A phenylalanine sits amid glutamates and aspartates on a mostly helical face of the target, a TIGR02453 family protein from Agrococcus. The binder is an antibody Fv modelled against that face. All structures and binding outcomes here come from prediction, and none from measurement.

Target: MPFDGFSPESFAFYADLEAHNERPWWLEHKHRYDEHVRAPFEALAEELEPVASAVKVYRPYRDVRFAHDKTPYKTRQGLFAQRAPGIGWFLNLDATGVSMGGGFFGDASFTKAYRAAVEAVAAGTELEGIVRELEAAGYELGGERVKTAPRGVDPAHPRIELLRYRFLTARRHLTPEQAGGPELLDALFDTVDDLQPLVQWAVENVAPKR

Starting design: VH: QVQLQESGPGLVKPSETLSLTCTVSGFPVSSASWHWVRQAPGKGLEWLGVINEFLDTNYNTPFTSRLTISVDTSKNQFSLKLSSVTAADTAVYYCARQKRMALAHWGQGTLVTVSS VL: EIVLTQSPDFQSVTPKEKVTITCRASQSVAHQLHWYQQKPDQSPKLLIKHAVYLVSGIPSRFSGSGSGTDFTLTINSLEAEDAATYYCQQTMKFPQTFGQGTKLEIK

In silico complex, binder last:
Amino acid sequence: MPFDGFSPESFAFYADLEAHNERPWWLEHKHRYDEHVRAPFEALAEELEPVASAVKVYRPYRDVRFAHDKTPYKTRQGLFAQRAPGIGWFLNLDATGVSMGGGFFGDASFTKAYRAAVEAVAAGTELEGIVRELEAAGYELGGERVKTAPRGVDPAHPRIELLRYRFLTARRHLTPEQAGGPELLDALFDTVDDLQPLVQWAVENVAPKR
Amino acid sequence: QVQLQESGPGLVKPSETLSLTCTVSGFPVSSASWHWVRQAPGKGLEWLGVINEFLDTNYNTPFTSRLTISVDTSKNQFSLKLSSVTAADTAVYYCARQKRMALAHWGQGTLVTVSS
Amino acid sequence: EIVLTQSPDFQSVTPKEKVTITCRASQSVAHQLHWYQQKPDQSPKLLIKHAVYLVSGIPSRFSGSGSGTDFTLTINSLEAEDAATYYCQQTMKFPQTFGQGTKLEIK
């Protein structure tokens, strides 16, 4: 089924789920998820096949075994278009709209490789340029940050703000109204293009060498 | 403004290698996917191949053994080499830049004639 | 390989007519289909991306529709400058392919 935009029902479903996150409500309303969330996301994954080696549409269930919050269902739907493990583009939908972007996520080995690359003059300067262009285009940086300088890093390092990230993403947000039309595909492929330099930088500098 | 210009010999002898260069202005060649497309006289467009930012290539099936696309970042150029040419390879050759999966920018094209 | 079949191959048209060109894919390409215009002795020019999105600067008399396997390019009120050959292209799977073209001429 070709993707033809998210309906207002996609966002309304998540607004309702936020107030009623329990199994009986989910079972009664699962047809809304299947029609207005899962099906459009699977259609989007098909559209992204030319871009990525794999595209994953995430499951709606939370793993609550070790969580303080025991609500059984995620309050957003996501997909990830993989260029390399942990590196690629993403799209998420919740009650507030759609967020799309790219970058990398990983474990401590990714963080170690990232920080080494940011400390190096050539790779670090390249990343500064990429980030500057993304911010100028209206993207916001994301990723988990430490509050101060990482251990063993000069707090006065010229790239200290980038060194505080454990992993790095850039993203933009579309309101439900902006995401509800056929133009969402245009925005998505624009984001794929805009994030290509960050994804490429991560593959070259953060991904495990083969 | 991104501008693309094809250059190379207009005449190539059969069995030799056709070699073309696309010079890119106003945009880094390292930052996009670049395509070659050709058009035989009076015929339609034929996709030849692409090279991406990672230097991965994909070639159209009939050309997999004869076609090489490469990038020279120091000259801001990408190039095409097509070996073992015949008269069937006579065409206008275009270079193009991919944007949002489509070919948004095209060179003006260069005619290459394969003849004895 | 995905084959794109355009119809008609050729059409002689009168100014101000509505013109419809079709492109049929041998398997689904979702919205990964693009339309180009090529005037005589010129390079192709991108008109429509992703089946339905009019490129900035292209006159609004051009529109695209369809998804999956069946696609249409429409020129609502033909102008003399629209005499050209029109191509569809799919970018869903390698090798990328073009349709055989539709040539429009002015009567």

Numbering is sequential along each chain. Binder residues are marked heavy-chain or light-chain, and the rest, including that phenylalanine, F189, belong to the target. Each variant is made from and compared with the running best, initially the starting design.

## Light-chain S28L

Q: What happens when a small CDR-L1 residue grows, as in light-chain S28L?

A: Predicted binding is far weaker, and the change is dropped. The serine only grazes target E46, and the leucine variant cannot be placed reliably. A bulky hydrophobic group may be unwelcome beside that acid, but so slight a contact explains little.

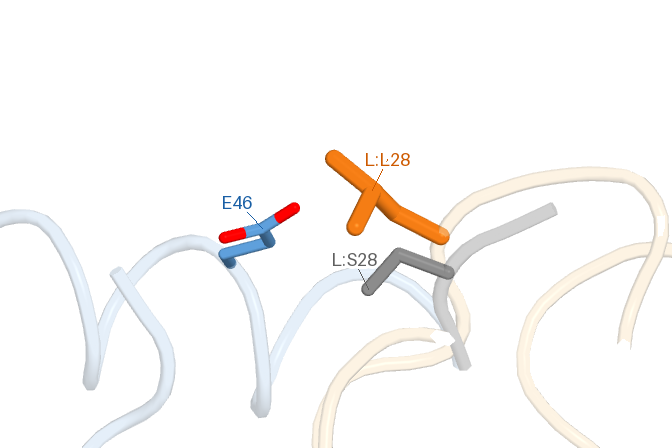
Light-chain S28L beside target E46, with the old side chain gray, the new one orange and the target's residues blue. Each close-up shows one of several predicted models, with close polar atoms joined by dashes; a bond that most other predictions lack is treated as absent in the text.

## Light-chain M92N

Q: How does light-chain M92N, in CDR-L3, fare?

A: It is predicted to impair binding severely, so methionine stays. Methionine lies against target E46, E49 and P50, while asparagine yields no dependable model of the complex. The shorter, polar side chain probably cannot cover the proline ring and the glutamates' hydrocarbon stems.

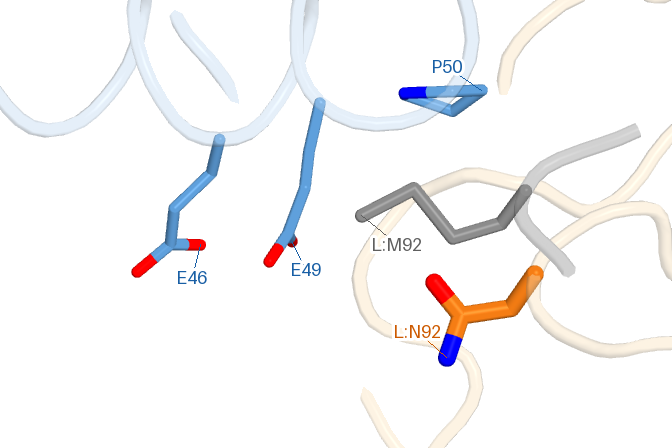
Light-chain M92N with target E46, E49 and P50.

## Heavy-chain F54I

Q: Heavy-chain F54I trades a CDR-H2 ring for a branched side chain. Does it matter?

A: Predicted affinity is about the same, and phenylalanine is retained. The ring touches target R83, Q200 and V203, whereas isoleucine keeps only Q200. The salt bridge from heavy-chain D56 to target R83 also disappears, so the contacts do not explain the even result.

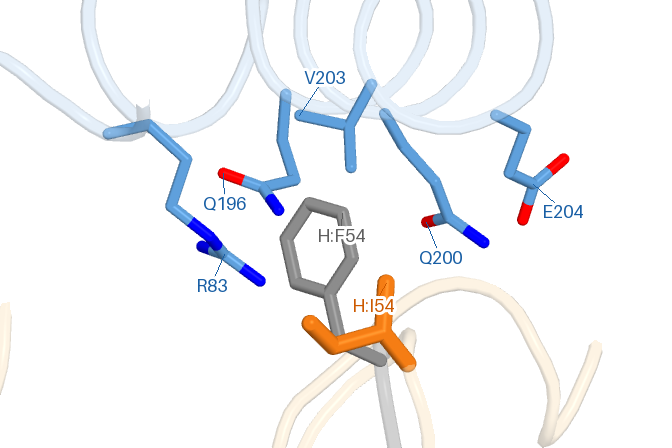
Heavy-chain F54I with target R83, Q200 and V203.

## Light-chain A30G

Q: What does removing a CDR-L1 methyl group through light-chain A30G do?

A: It is expected to reduce affinity and is set aside. Alanine rests on target E47, but glycine only brushes P2 and E47. Light-chain H31 also loses its packing against E47, as does light-chain M92 against E49, suggesting that alanine helps seat its neighbours.

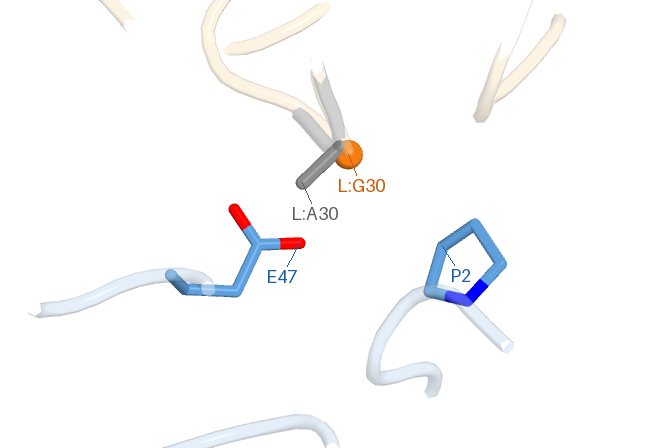
Light-chain A30G with target P2 and E47.

## Light-chain M92K

Q: What about adding positive charge to CDR-L3 with light-chain M92K?

A: Predicted affinity is much lower, and the running best stands. In place of methionine's fit against target E46, E49 and P50, there is no trustworthy bound arrangement. Since both lysine and asparagine fare badly, this patch seems to favor nonpolar packing despite its acids.

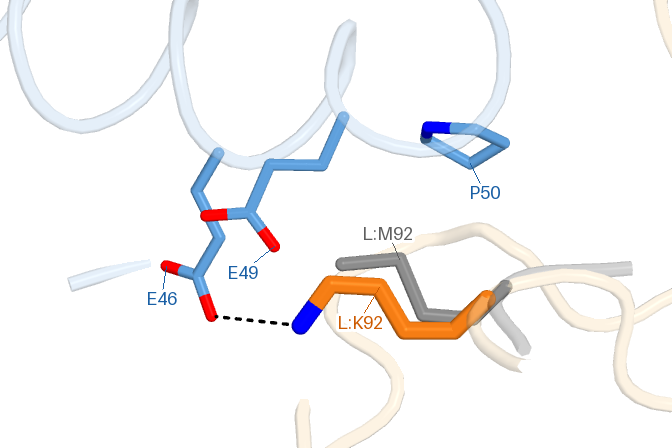
Light-chain M92K with target E46, E49 and P50.

## Heavy-chain F54Y

Q: Heavy-chain F54Y adds a hydroxyl to the CDR-H2 ring. What follows?

A: Predicted binding is essentially unchanged, and the change is not adopted. Tyrosine still meets target R83 and Q200 and gains a hydrogen bond to Q196, but no longer packs against V203. The gain and loss may cancel, or the position may simply be tolerant, as isoleucine suggests.

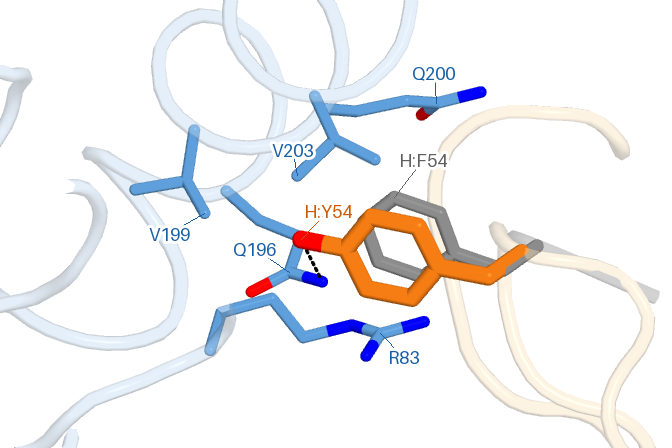
Heavy-chain F54Y with target R83, Q196, Q200 and V203.

## Light-chain A30R

Q: How does CDR-L1 respond to the long, charged side chain of light-chain A30R?

A: The change is predicted to destabilize the complex greatly, so alanine remains. Alanine sits directly against target E47, and with arginine no convincing placement emerges. Crowding probably outweighs any charge attraction. Together with glycine, this points to a space about the size of a methyl group.

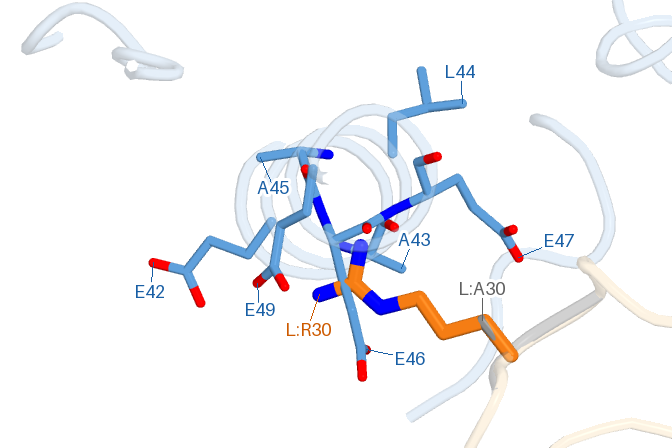
Light-chain A30R, laid onto the earlier design's pose, with target A43, E46 and E47.

## Heavy-chain E53P

Q: What does proline do in CDR-H2, through heavy-chain E53P?

A: It is predicted to improve binding, and this variant becomes the running best. Glutamate's hydrogen bond to target Q196 goes, while packing against Q196 and a backbone hydrogen bond to Q200 persist. Proline may hold the loop in a suitable shape, and shedding a negative charge may help against an acidic target.

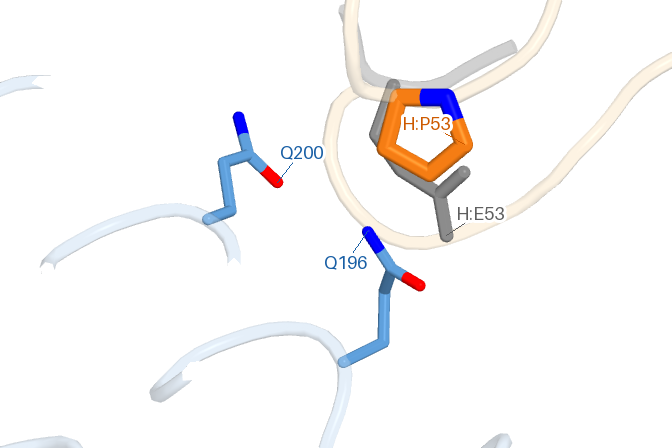
Heavy-chain E53P with target Q196 and Q200.

## Light-chain Q32R

Q: Light-chain Q32R replaces a neutral CDR-L1 amide with a cation. Which way does it go?

A: Predicted binding is much weaker, and glutamine stays. It hydrogen-bonds to target E47 and leans on F189, whereas the arginine variant has no reliable bound structure. The larger group may not suit the space between those residues.

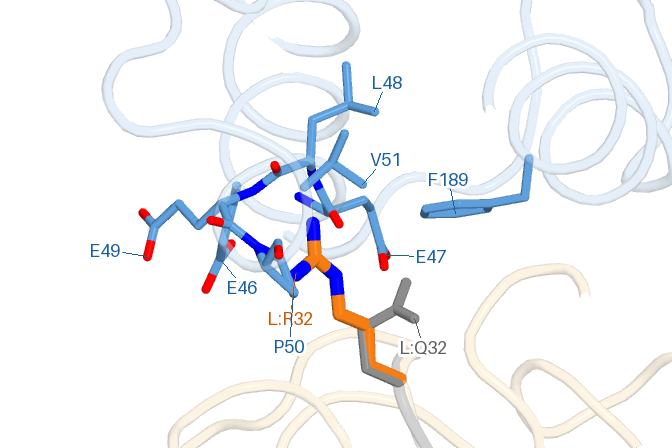
Light-chain Q32R, laid onto the earlier design's pose, with target E47, P50 and F189.

## Heavy-chain R100L

Q: What is the effect of making CDR-H3 more hydrophobic with heavy-chain R100L?

A: Predicted affinity is lower, so arginine is kept. It lies along target D186, F189 and D190 and forms salt bridges with both aspartates. Leucine preserves packing against F189 and D190 and the backbone hydrogen bond to D193, which makes the lost charge pairing the likely cost.

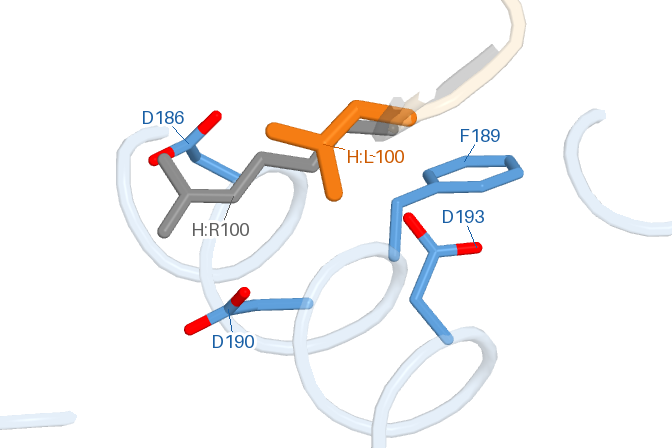
Heavy-chain R100L with target D186, F189, D190 and D193.

## Heavy-chain S31R

Q: Heavy-chain S31R puts arginine into CDR-H1. How does it fare?

A: The change is expected to enhance affinity and joins the running best. Serine has no consistent contact, but arginine reaches target E133 for a salt bridge and lies against P197. Extending the interface apparently outweighs the loss of a contact between heavy-chain F54 and target V199.

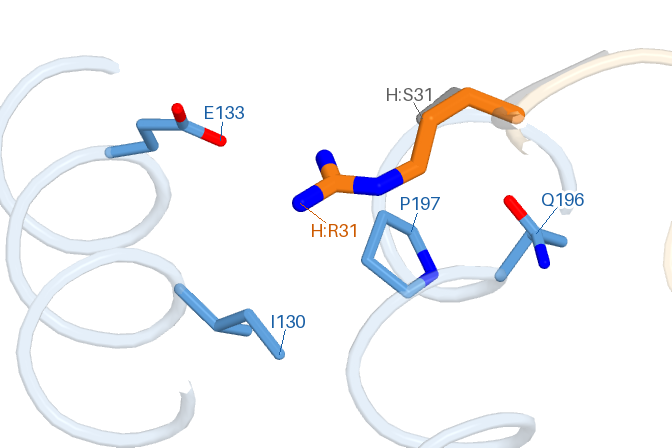
Heavy-chain S31R with target E133 and P197.

## Heavy-chain D56N

Q: What happens when heavy-chain D56N neutralizes an acid in CDR-H2?

A: It is predicted to impair binding and is discarded. Aspartate's salt bridge with target R83 becomes a hydrogen bond. The two side chains are nearly the same size, so charge is probably what matters.

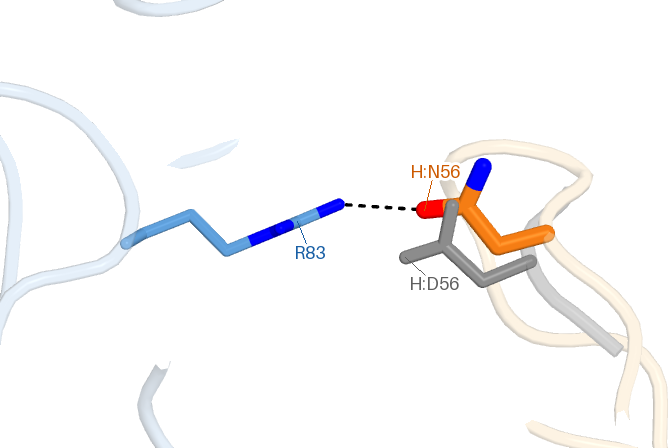
Heavy-chain D56N with target R83.

## Light-chain Q32R revisited

Q: With heavy-chain R31 now in place, what does light-chain Q32R do?

A: Predicted affinity is again far lower, and glutamine remains. This time arginine can be modelled: it replaces the hydrogen bond to target E47 with a salt bridge and touches P50 as well as F189. These contacts look favorable and leave the large drop unexplained.

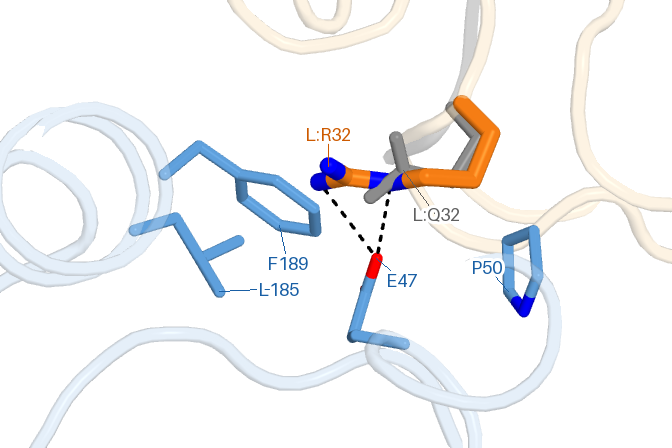
Light-chain Q32R with target E47, P50, L185 and F189.

## Heavy-chain D56R

Q: What comes of reversing a CDR-H2 charge with heavy-chain D56R?

A: It is predicted to destabilize the complex sharply, so aspartate stays. The salt bridge gives way to a glancing contact with target R83, and the binder shifts, plausibly through repulsion between the arginines. Light-chain Y53 also loses its hydrogen bond to the backbone of target P182 and its packing against E183.

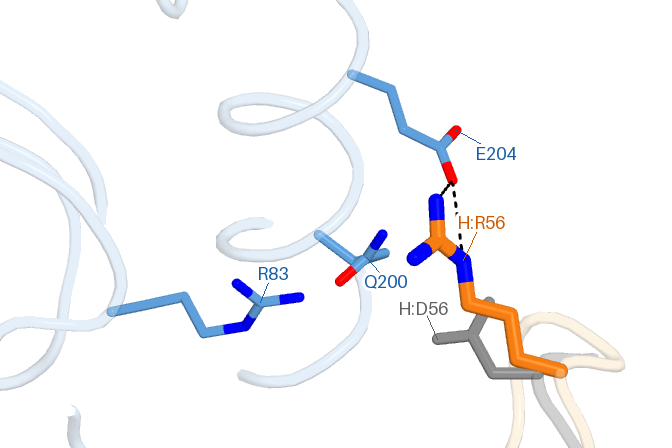
Heavy-chain D56R, with the old binder laid onto the new pose, beside target R83, Q200 and E204.

## Light-chain Y53H

Q: Does a smaller ring in CDR-L2, from light-chain Y53H, make a difference?

A: Predicted binding stays about level, and the change is not carried forward. Tyrosine hydrogen-bonds to the backbone of target P182 and E183 and packs against both, along with D186. Histidine keeps only the packing against E183 and D186, suggesting that those hydrogen bonds bring little net benefit.

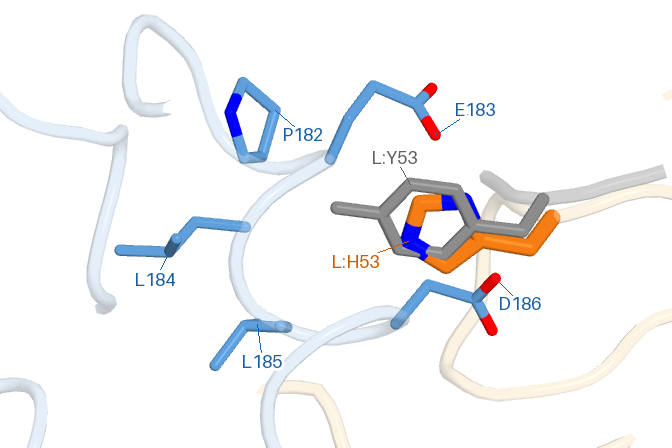
Light-chain Y53H with target P182, E183 and D186.

## Light-chain Y53L

Q: And what of an aliphatic side chain there, with light-chain Y53L?

A: Predicted binding is stronger, making this variant the running best. Like histidine, leucine gives up tyrosine's hydrogen bonds and rests on target E183 and D186. Here, though, light-chain V52 also gains contact with target P182, so leucine may let the loop settle more snugly.

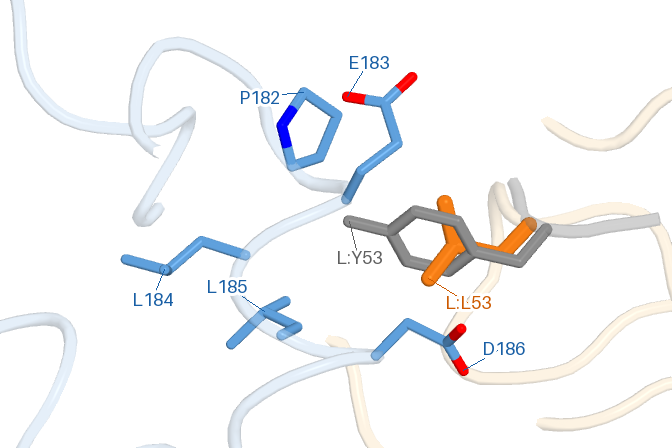
Light-chain Y53L with target P182, E183 and D186.

## What this target wants

The overall best carries heavy-chain S31R, heavy-chain E53P and light-chain Y53L. Its predicted binding is far stronger than the starting design's, and its interface is modelled with confidence.

Final design: VH: QVQLQESGPGLVKPSETLSLTCTVSGFPVSRASWHWVRQAPGKGLEWLGVINPFLDTNYNTPFTSRLTISVDTSKNQFSLKLSSVTAADTAVYYCARQKRMALAHWGQGTLVTVSS VL: EIVLTQSPDFQSVTPKEKVTITCRASQSVAHQLHWYQQKPDQSPKLLIKHAVLLVSGIPSRFSGSGSGTDFTLTINSLEAEDAATYYCQQTMKFPQTFGQGTKLEIK

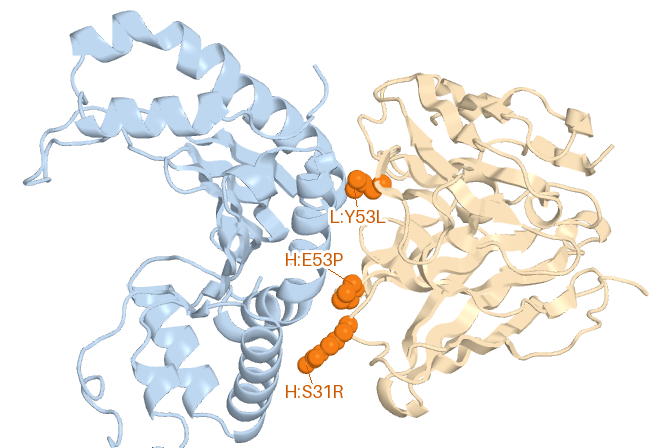
The whole final complex, with the target pale blue, the binder pale orange and side chains that differ from the start as orange spheres.

On the heavy chain, the predictions favor specific charge pairs: heavy-chain R100 with target D186 and D190, heavy-chain R31 with target E133, and heavy-chain D56 with target R83. They prefer proline to glutamate at heavy-chain position 53, while heavy-chain position 54 accepts phenylalanine, tyrosine or isoleucine.

On the light chain, they favor close fit by uncharged side chains: small light-chain A30 against target E47, the amide of light-chain Q32 by target E47 and F189, nonpolar light-chain M92 across target E46, E49 and P50, and aliphatic light-chain L53 on target E183 and D186.

They disfavor removing the charge of heavy-chain R100 or D56, and especially reversing the latter. In the light chain, they argue against leucine at 28, glycine or arginine at 30, arginine at 32, and asparagine or lysine at 92. An acidic neighbour alone is thus a poor reason to add a positive charge: every such change tried beside target E46 to E49 is predicted to weaken binding greatly.